# Changing a nanobody against KaiB

The target is the circadian clock protein KaiB from a Deltaproteobacteria bacterium.

Target sequence: MEGHANGKEGHLLRMRLFVAGNQPNSRLARETLERIWQEHLRDRCVLEVVDVLEDFRPALEEKVFVAPTLVIYEASSQIRLVGSLSEPSRLLNLLGIQGEAKRA

Starting nanobody, numbered sequentially: QVQLQESGGGLVQPGGSLRLSCAASGRISDGYALSWFRQAPGKEREFVATASWAGGMLFYADSVQGRFTVSRDNAKNTVYLQMNSLKPEDTAVYYCAIRNVDEPPSTRRYWGQGTQVTVSS

Co-folded model of the target and the binder:
Amino acid sequence: MEGHANGKEGHLLRMRLFVAGNQPNSRLARETLERIWQEHLRDRCVLEVVDVLEDFRPALEEKVFVAPTLVIYEASSQIRLVGSLSEPSRLLNLLGIQGEAKRA
Amino acid sequence: QVQLQESGGGLVQPGGSLRLSCAASGRISDGYALSWFRQAPGKEREFVATASWAGGMLFYADSVQGRFTVSRDNAKNTVYLQMNSLKPEDTAVYYCAIRNVDEPPSTRRYWGQGTQVTVSS
Repeated sequence: MEGHANGKEGHLLRMRLFVAGNQPNSRLARETLERIWQEHLRDRCVLEVVDVLEDFRPALEEKVFVAPTLVIYEASSQIRLVGSLSEPSRLLNLLGIQGEAKRA
Repeated sequence: QVQLQESGGGLVQPGGSLRLSCAASGRISDGYALSWFRQAPGKEREFVATASWAGGMLFYADSVQGRFTVSRDNAKNTVYLQMNSLKPEDTAVYYCAIRNVDEPPSTRRYWGQGTQVTVSS
């Protein structure tokens, strides 16, 4: 297992999901992320959903040019996942949630 | 008051191209975003593309990504929607709209009158 999110103590993991309204890929990303959040992240993560159709400025500041895009904030770095999150195993592996990423 | 006027619609065959224009008049600040929406008969109005007025931000709907391109002519206060590889599903009235993102989300988006695009054999 190559990647683990180490957010157990001292600080909640912060994430932002940039979406474009109810576009199909944006909706799928939100649904997938909400499921993962409920199952594994509820007490360990702060999730913000940013709709670029309502306010583009957070996307401009973060240099996000494609929706949907998930930004995961670590102490001094960021991880970015572009697209609908249709393969959640990549996200689970990055967050260190073993067992959910059994097979591709 | 900002006023918007669309133009450039018409009838085109599948695979063809059209360029729509949205001319804006009035005072427009950096906080404005200009967006294209479309509405087919019997369907809800849907997002097509959005661009910040000052530049630097541009997003497209999933269904048009790679086929439509937004550009701006700041000297003319005009935003263009270049539509390539048109499909029958793109048939709709196309609207431009503008909103100041520095105002609360409940503020109204201001709309142009619309221009008809028909993609048919």

Every structure here is computed, and every statement about binding is inferred from those structures rather than measured.

## Step 1. R99->I/P105->E

The R99->I/P105->E variant is predicted to bind about as strongly as the baseline, here the starting nanobody. In CDR3, R99 hydrogen-bonds to the backbone of target E54, whereas I99 only grazes target L53. E105 puts a negative charge near that same acidic E54.

Elsewhere, binder D102 loses its salt bridge to target R57, and binder R109 its hydrogen bond to the backbone of target L53. Perhaps in compensation, binder R108 pairs with target E54 and binder E44 bonds to target N22. Neither change is kept.

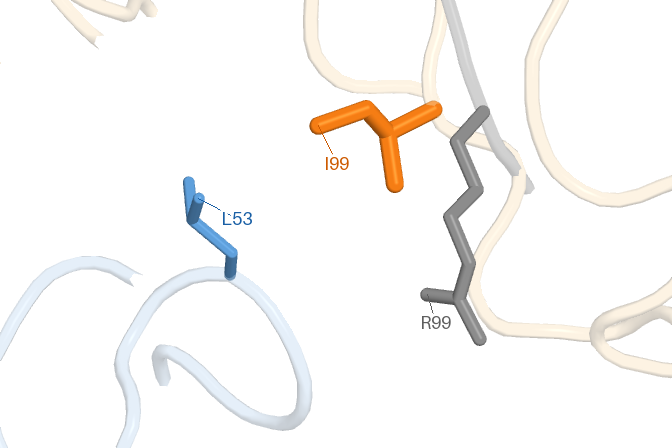
R99->I near target L53, with the old binder laid onto the new pose; close-ups show old side chains in gray, new ones in orange and target residues in blue. The close-ups each come from a single predicted structure, whose polar contacts are dashed; the discussion ignores those that don't recur across predictions.

## Step 2. F59->Y

F59->Y leaves the nanobody a weaker binder in the prediction. F59, in CDR2, lies against a hydrophobic patch of target V52, A59, V64, F65, V66 and A67. Tyrosine adds a hydrogen bond to the backbone of target V64 but loses both alanines, and binder R109 again releases target L53. The hydroxyl probably disturbs the fit by more than its bond repays, so F59 stays.

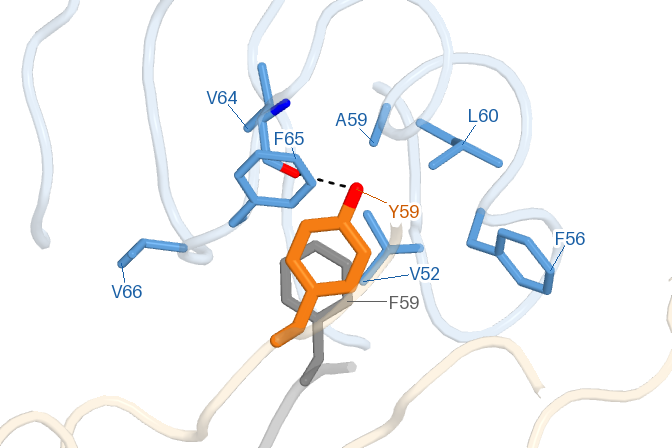
F59->Y among target V52, F56, A59, L60, V64, F65 and V66.

## Step 3. R109->K

The R109->K variant is a weaker predicted binder than the baseline. R109, in CDR3, donates a hydrogen bond to the backbone of target L53. Lysine preserves the charge but finds no lasting contact, and the nanobody shifts on the target. Arginine's reach and broad guanidinium group may help hold the pose, and R109 is retained.

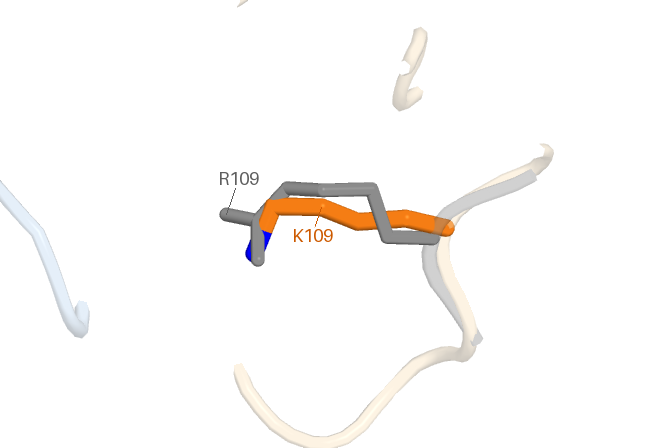
R109->K, with the old binder laid onto the new pose and no target residue close enough to draw.

## Step 4. V101->H

If the nanobody carries V101->H, it is expected to bind more strongly. V101, in CDR3, rests against target D55 and F56, where a loop enters a helix. Histidine keeps that contact, extends it to target E54 and hydrogen-bonds to the backbone of target F56. A flat ring with polar nitrogens plausibly suits a site that mixes an aromatic side chain with exposed backbone. H101 joins the baseline.

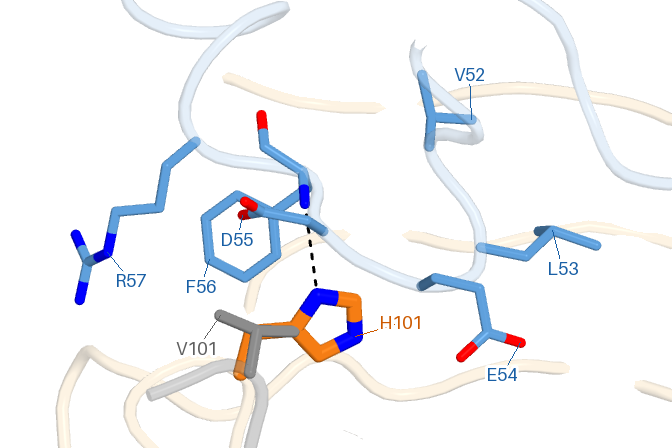
V101->H beside target V52 through R57.

## Step 5. R99->K/D102->G

With R99->K/D102->G, the nanobody is modelled to bind more avidly. In this baseline, R99 makes a salt bridge and a backbone hydrogen bond with target E54, and D102 pairs with target R57. K99 only brushes target L53 and E54, while G102 scarcely reaches target R57.

Such losses do not explain an improvement. Glycine might let CDR3 settle more comfortably, but neither change can be credited alone. Both enter the baseline.

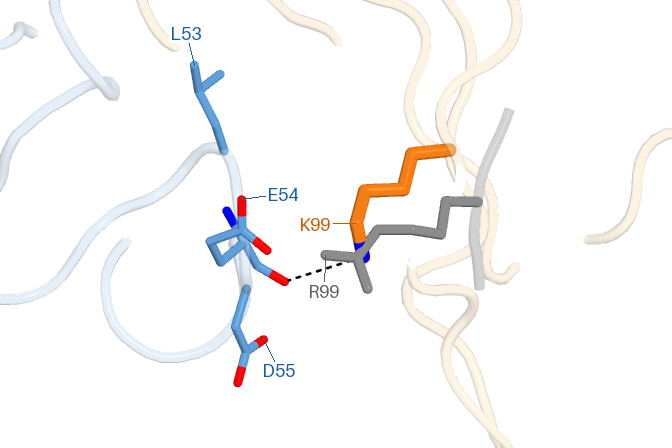
R99->K beside target L53, E54 and D55.

## Step 6. H101->V

The H101->V variant is predicted to bind far less strongly than the baseline. H101 now spans target E54, D55 and F56, bonds to the backbone of target F56, and uses its own backbone to bond to target R57. Valine keeps only the nonpolar contact with target F56. This reversal supports the value of histidine, which stays.

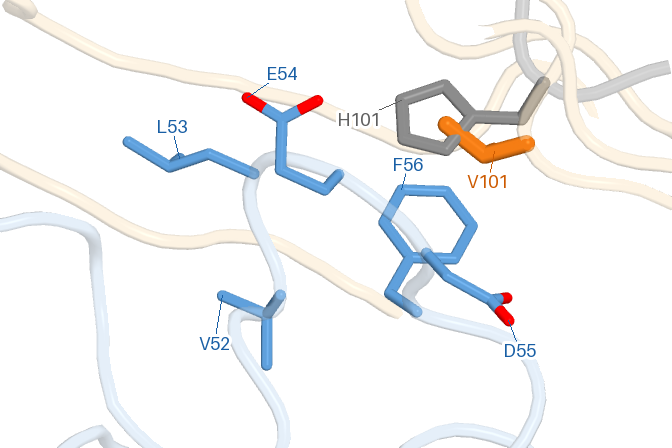
H101->V beside target V52 through F56.

## Step 7. L58->I

L58->I leaves a weaker binder, according to the model. L58, in CDR2, lightly touches target V64 and F65, and isoleucine grazes only the latter. So small a difference hardly explains the outcome, although branching near the backbone could disturb the neighboring binder F59. L58 remains.

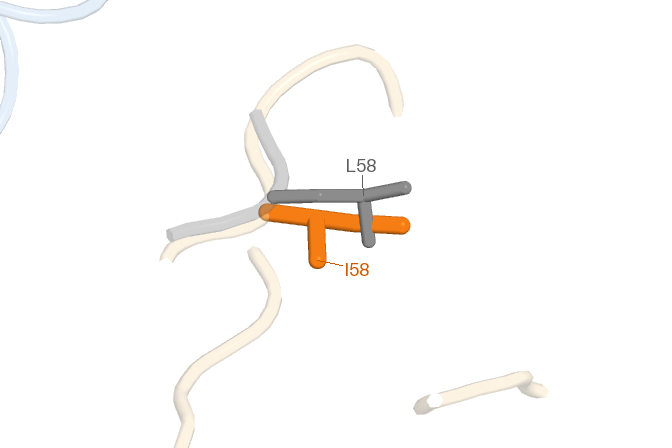
L58->I, with no target residue close enough to draw.

## Step 8. F59->W

The F59->W variant is a weaker predicted binder than the baseline. Tryptophan keeps target V52 and reaches target F56 and A59, but abandons the target loop from V64 to A67. Binder M57 picks up target F65, apparently without making up the loss. The larger ring seems unable to sit where phenylalanine does, and the change is dropped.

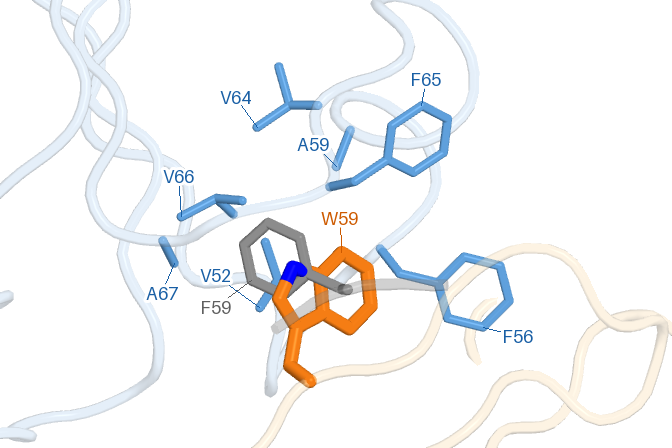
F59->W among target V52, F56, A59 and V64 through A67.

## Step 9. G56->Y/F59->L

If the nanobody carries G56->Y/F59->L, it is expected to bind about as strongly. In CDR2, Y56 lies against target L60, which glycine hardly reaches. L59 holds target V52, V64, F65 and V66, giving up A67. Leucine may be an adequate nonpolar substitute, or the tyrosine may offset its cost. The baseline is unchanged.

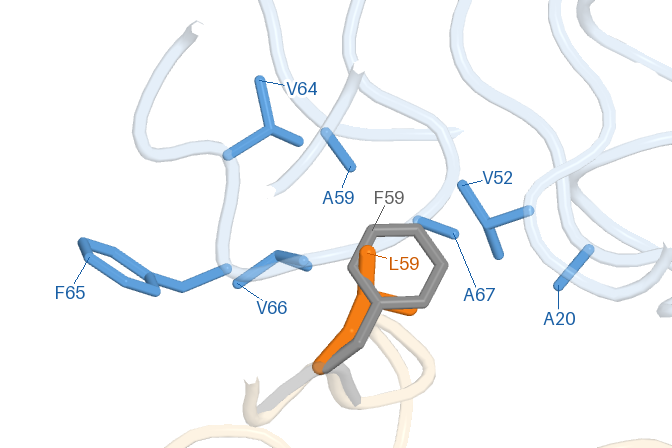
F59->L among target A20, V52, A59 and V64 through A67.

## Step 10. G102->Q/E103->Q

With G102->Q/E103->Q, predicted binding is much as before. Position 102 in CDR3 goes from a faint contact with target R57 to nothing persistent. Q103 trades the glutamate's salt bridge with target R57 for uncharged contact there and a hydrogen bond to target D55. The exchange appears even, and neither change is kept.

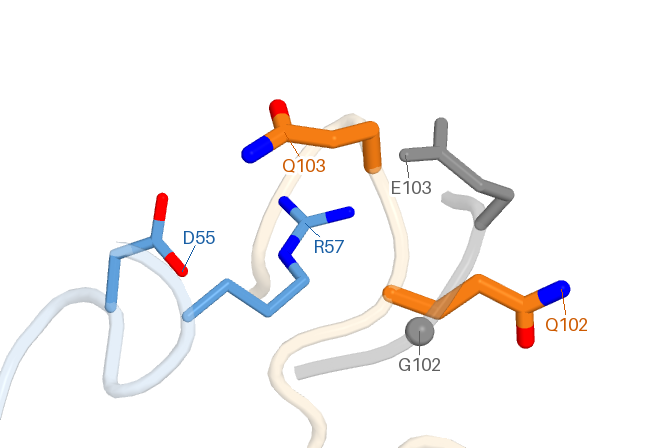
G102->Q/E103->Q near target D55 and R57.

## Step 11. E103->Q

The E103->Q variant seems, in the model, to bind about as strongly as the baseline. Introduced alone, Q103 merely brushes target R57, so the salt bridge disappears without replacement. That bridge probably contributes little, as is common for charge pairs that compete with water. E103 stays.

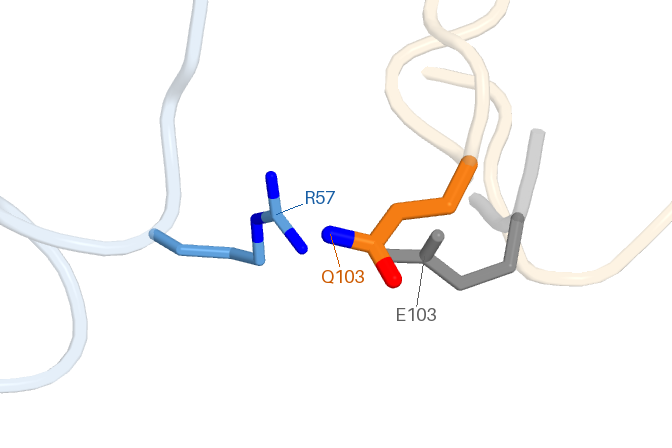
E103->Q near target R57.

## Step 12. L58->K

L58->K leaves a roughly equal predicted binder. Lysine skims target V64 and F65 just as leucine does, so the position does not seem to need a hydrophobic side chain. Both residues are unbranched at the beta carbon, which might explain why they fare better than isoleucine. The baseline keeps L58.

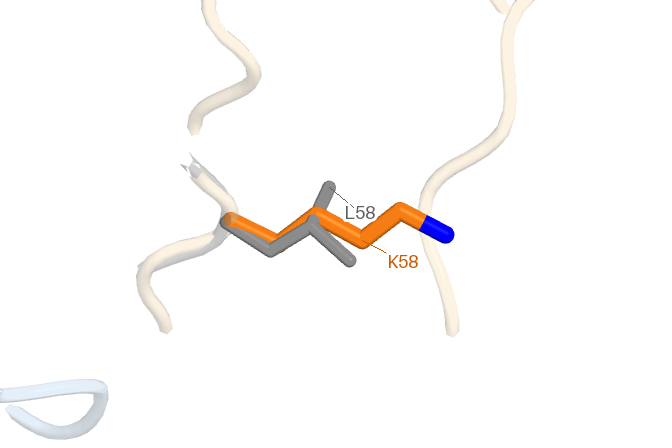
L58->K, with no target residue close enough to draw.

## Step 13. S52->W

The S52->W variant differs little from the baseline in predicted binding. Tryptophan takes over serine's contact with target F56 from CDR2. However, binder A33 in CDR1 loses touch with that residue, and binder H101 loses its bond to the backbone there. The large ring may simply replace what it displaces, and it is not adopted.

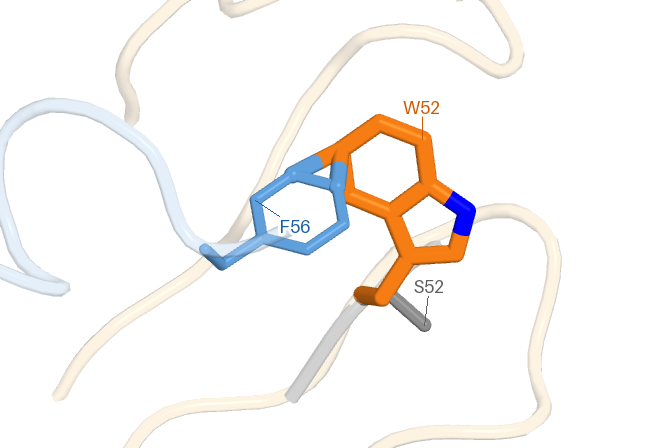
S52->W beside target F56.

## Step 14. H101->S/E103->D

If the nanobody carries H101->S/E103->D, it is expected to bind less strongly. S101 touches only target F56, giving up the hydrogen bonds and broader coverage of H101. The shorter D103 loses the salt bridge to target R57. Since step 11 removes that bridge harmlessly, serine is the likelier cause, though it is not tested alone. Both changes are dropped.

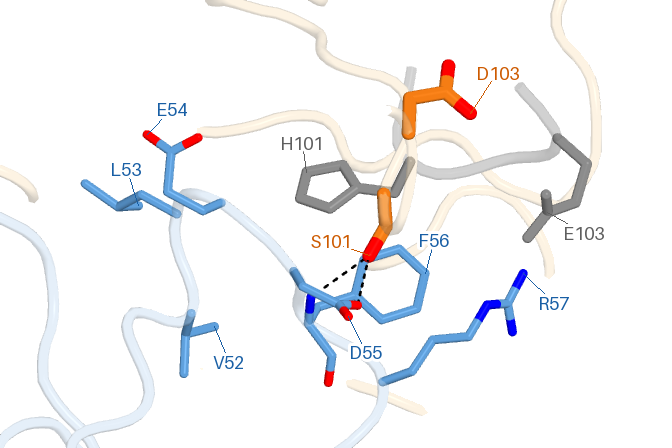
H101->S/E103->D near target V52 through R57.

## Step 15. M57->F

With M57->F, the nanobody is modelled to bind more avidly. M57, in CDR2, lies against F56 and L60 of the target helix. Phenylalanine keeps both and adds target V52 and A59. Its broad, rigid ring probably covers this nonpolar surface better than flexible methionine does. F57 joins the baseline.

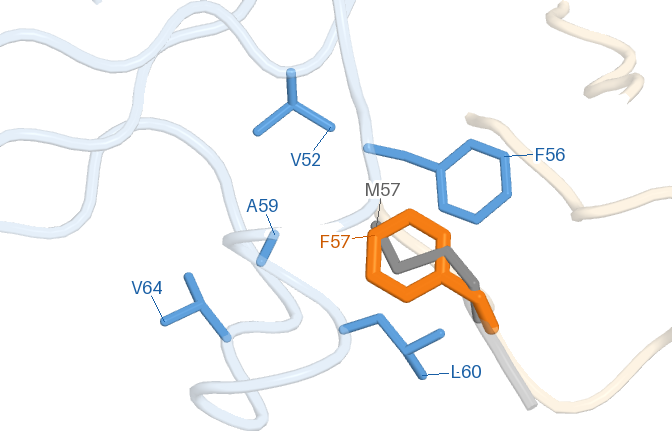
M57->F among target V52, F56, A59, L60 and V64.

## Step 16. T50->V/H101->Y

The T50->V/H101->Y variant is predicted to bind far less strongly than the baseline. Position 50, in CDR2, only grazes target L53 with either side chain. Y101 covers target L53 through F56 and keeps the bond to target R57, but its other hydrogen bond moves from the backbone of target F56 to that of L53.

Binder K99 gains a salt bridge with target E54, and binder F47 meets target Q23. Meanwhile, binder E46 leaves target P24, binder F57 leaves target A59, and binder Y60 loses its backbone pairing with target F65. The longer ring may strain the wider interface, although V50 could share the blame. Neither change is kept.

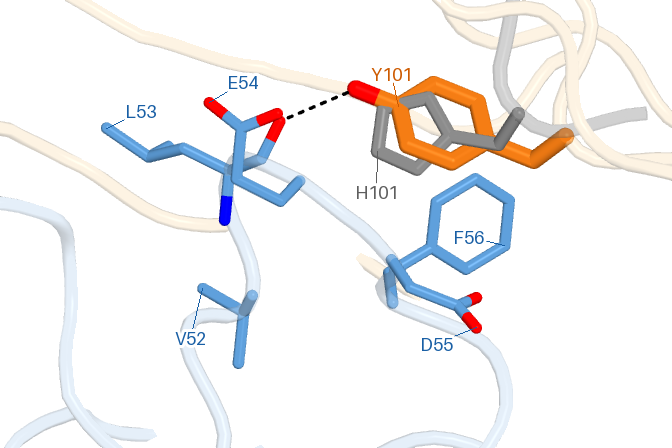
H101->Y beside target V52 through F56.

## Step 17. H101->V

H101->V leaves a far weaker predicted binder, now with F57 present. Valine again touches only target F56. In the framework, binder F47 gains target Q23, but binder E46 loses target P24, and binder Y60 loses its backbone bonds to target F65 and A67. Histidine thus appears to help seat distant parts of the nanobody, and it stays.

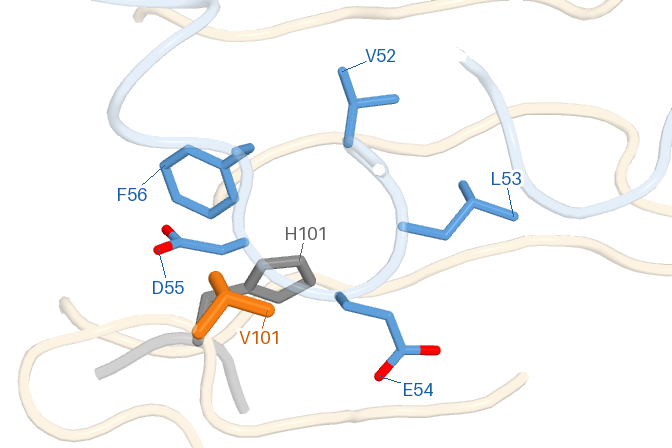
H101->V beside target V52 through F56.

## Step 18. S52->G

The S52->G variant is about level with the baseline in predicted binding. Glycine gives up serine's contact with target F56. With both glycine and tryptophan tolerated, that contact seems dispensable. The baseline keeps S52.

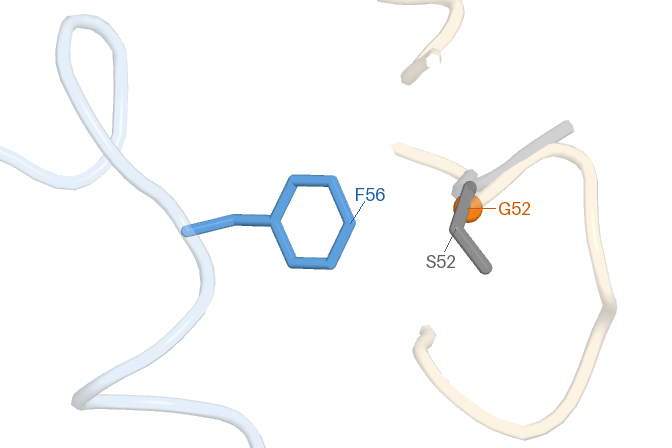
S52->G near target F56.

## What KaiB wants from a binder

The best design carries M57->F/R99->K/V101->H/D102->G. Its interface is modelled with confidence, and it is predicted to bind far more strongly than the starting nanobody.

Final sequence: QVQLQESGGGLVQPGGSLRLSCAASGRISDGYALSWFRQAPGKEREFVATASWAGGFLFYADSVQGRFTVSRDNAKNTVYLQMNSLKPEDTAVYYCAIKNHGEPPSTRRYWGQGTQVTVSS

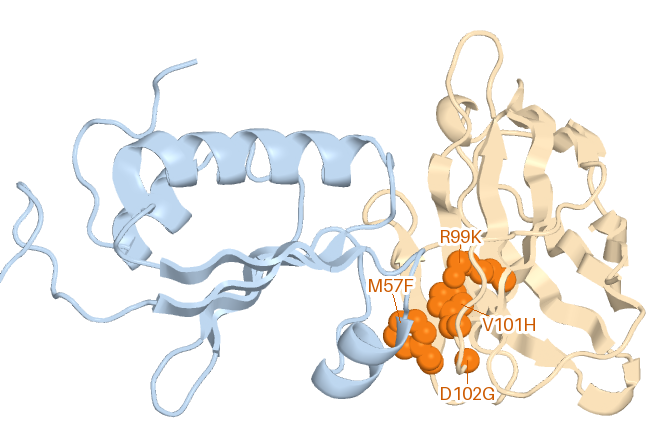
The final complex, with the target in pale blue, the binder in pale orange and side chains that differ from the start as orange spheres.

The predictions favor hydrophobic coverage from CDR2. Phenylalanine at binder position 57 covers target V52, F56, A59 and L60, while phenylalanine at 59 fits target V52 and the V64 to A67 loop. Beside them, framework Y60 and D62 pair backbone to backbone with that loop, and D62 also bonds to target Q23 and N25, though neither binder residue is varied here.

In CDR3, the predictions favor histidine at 101, which combines contact along target E54 to F56 with hydrogen bonding, and arginine at 109, which reaches the backbone of target L53. K99 and G102 are favored as a pair, with K99 bonding to the backbone of target E54 in the final model. Salt bridges to target R57 appear optional, and binder position 52 tolerates very different sizes.

The changes to avoid, on these predictions, are tyrosine or tryptophan at binder position 59, isoleucine at 58, lysine at 109 and valine at 101. Serine and tyrosine at 101 are also suspect, although each is tried only alongside another change.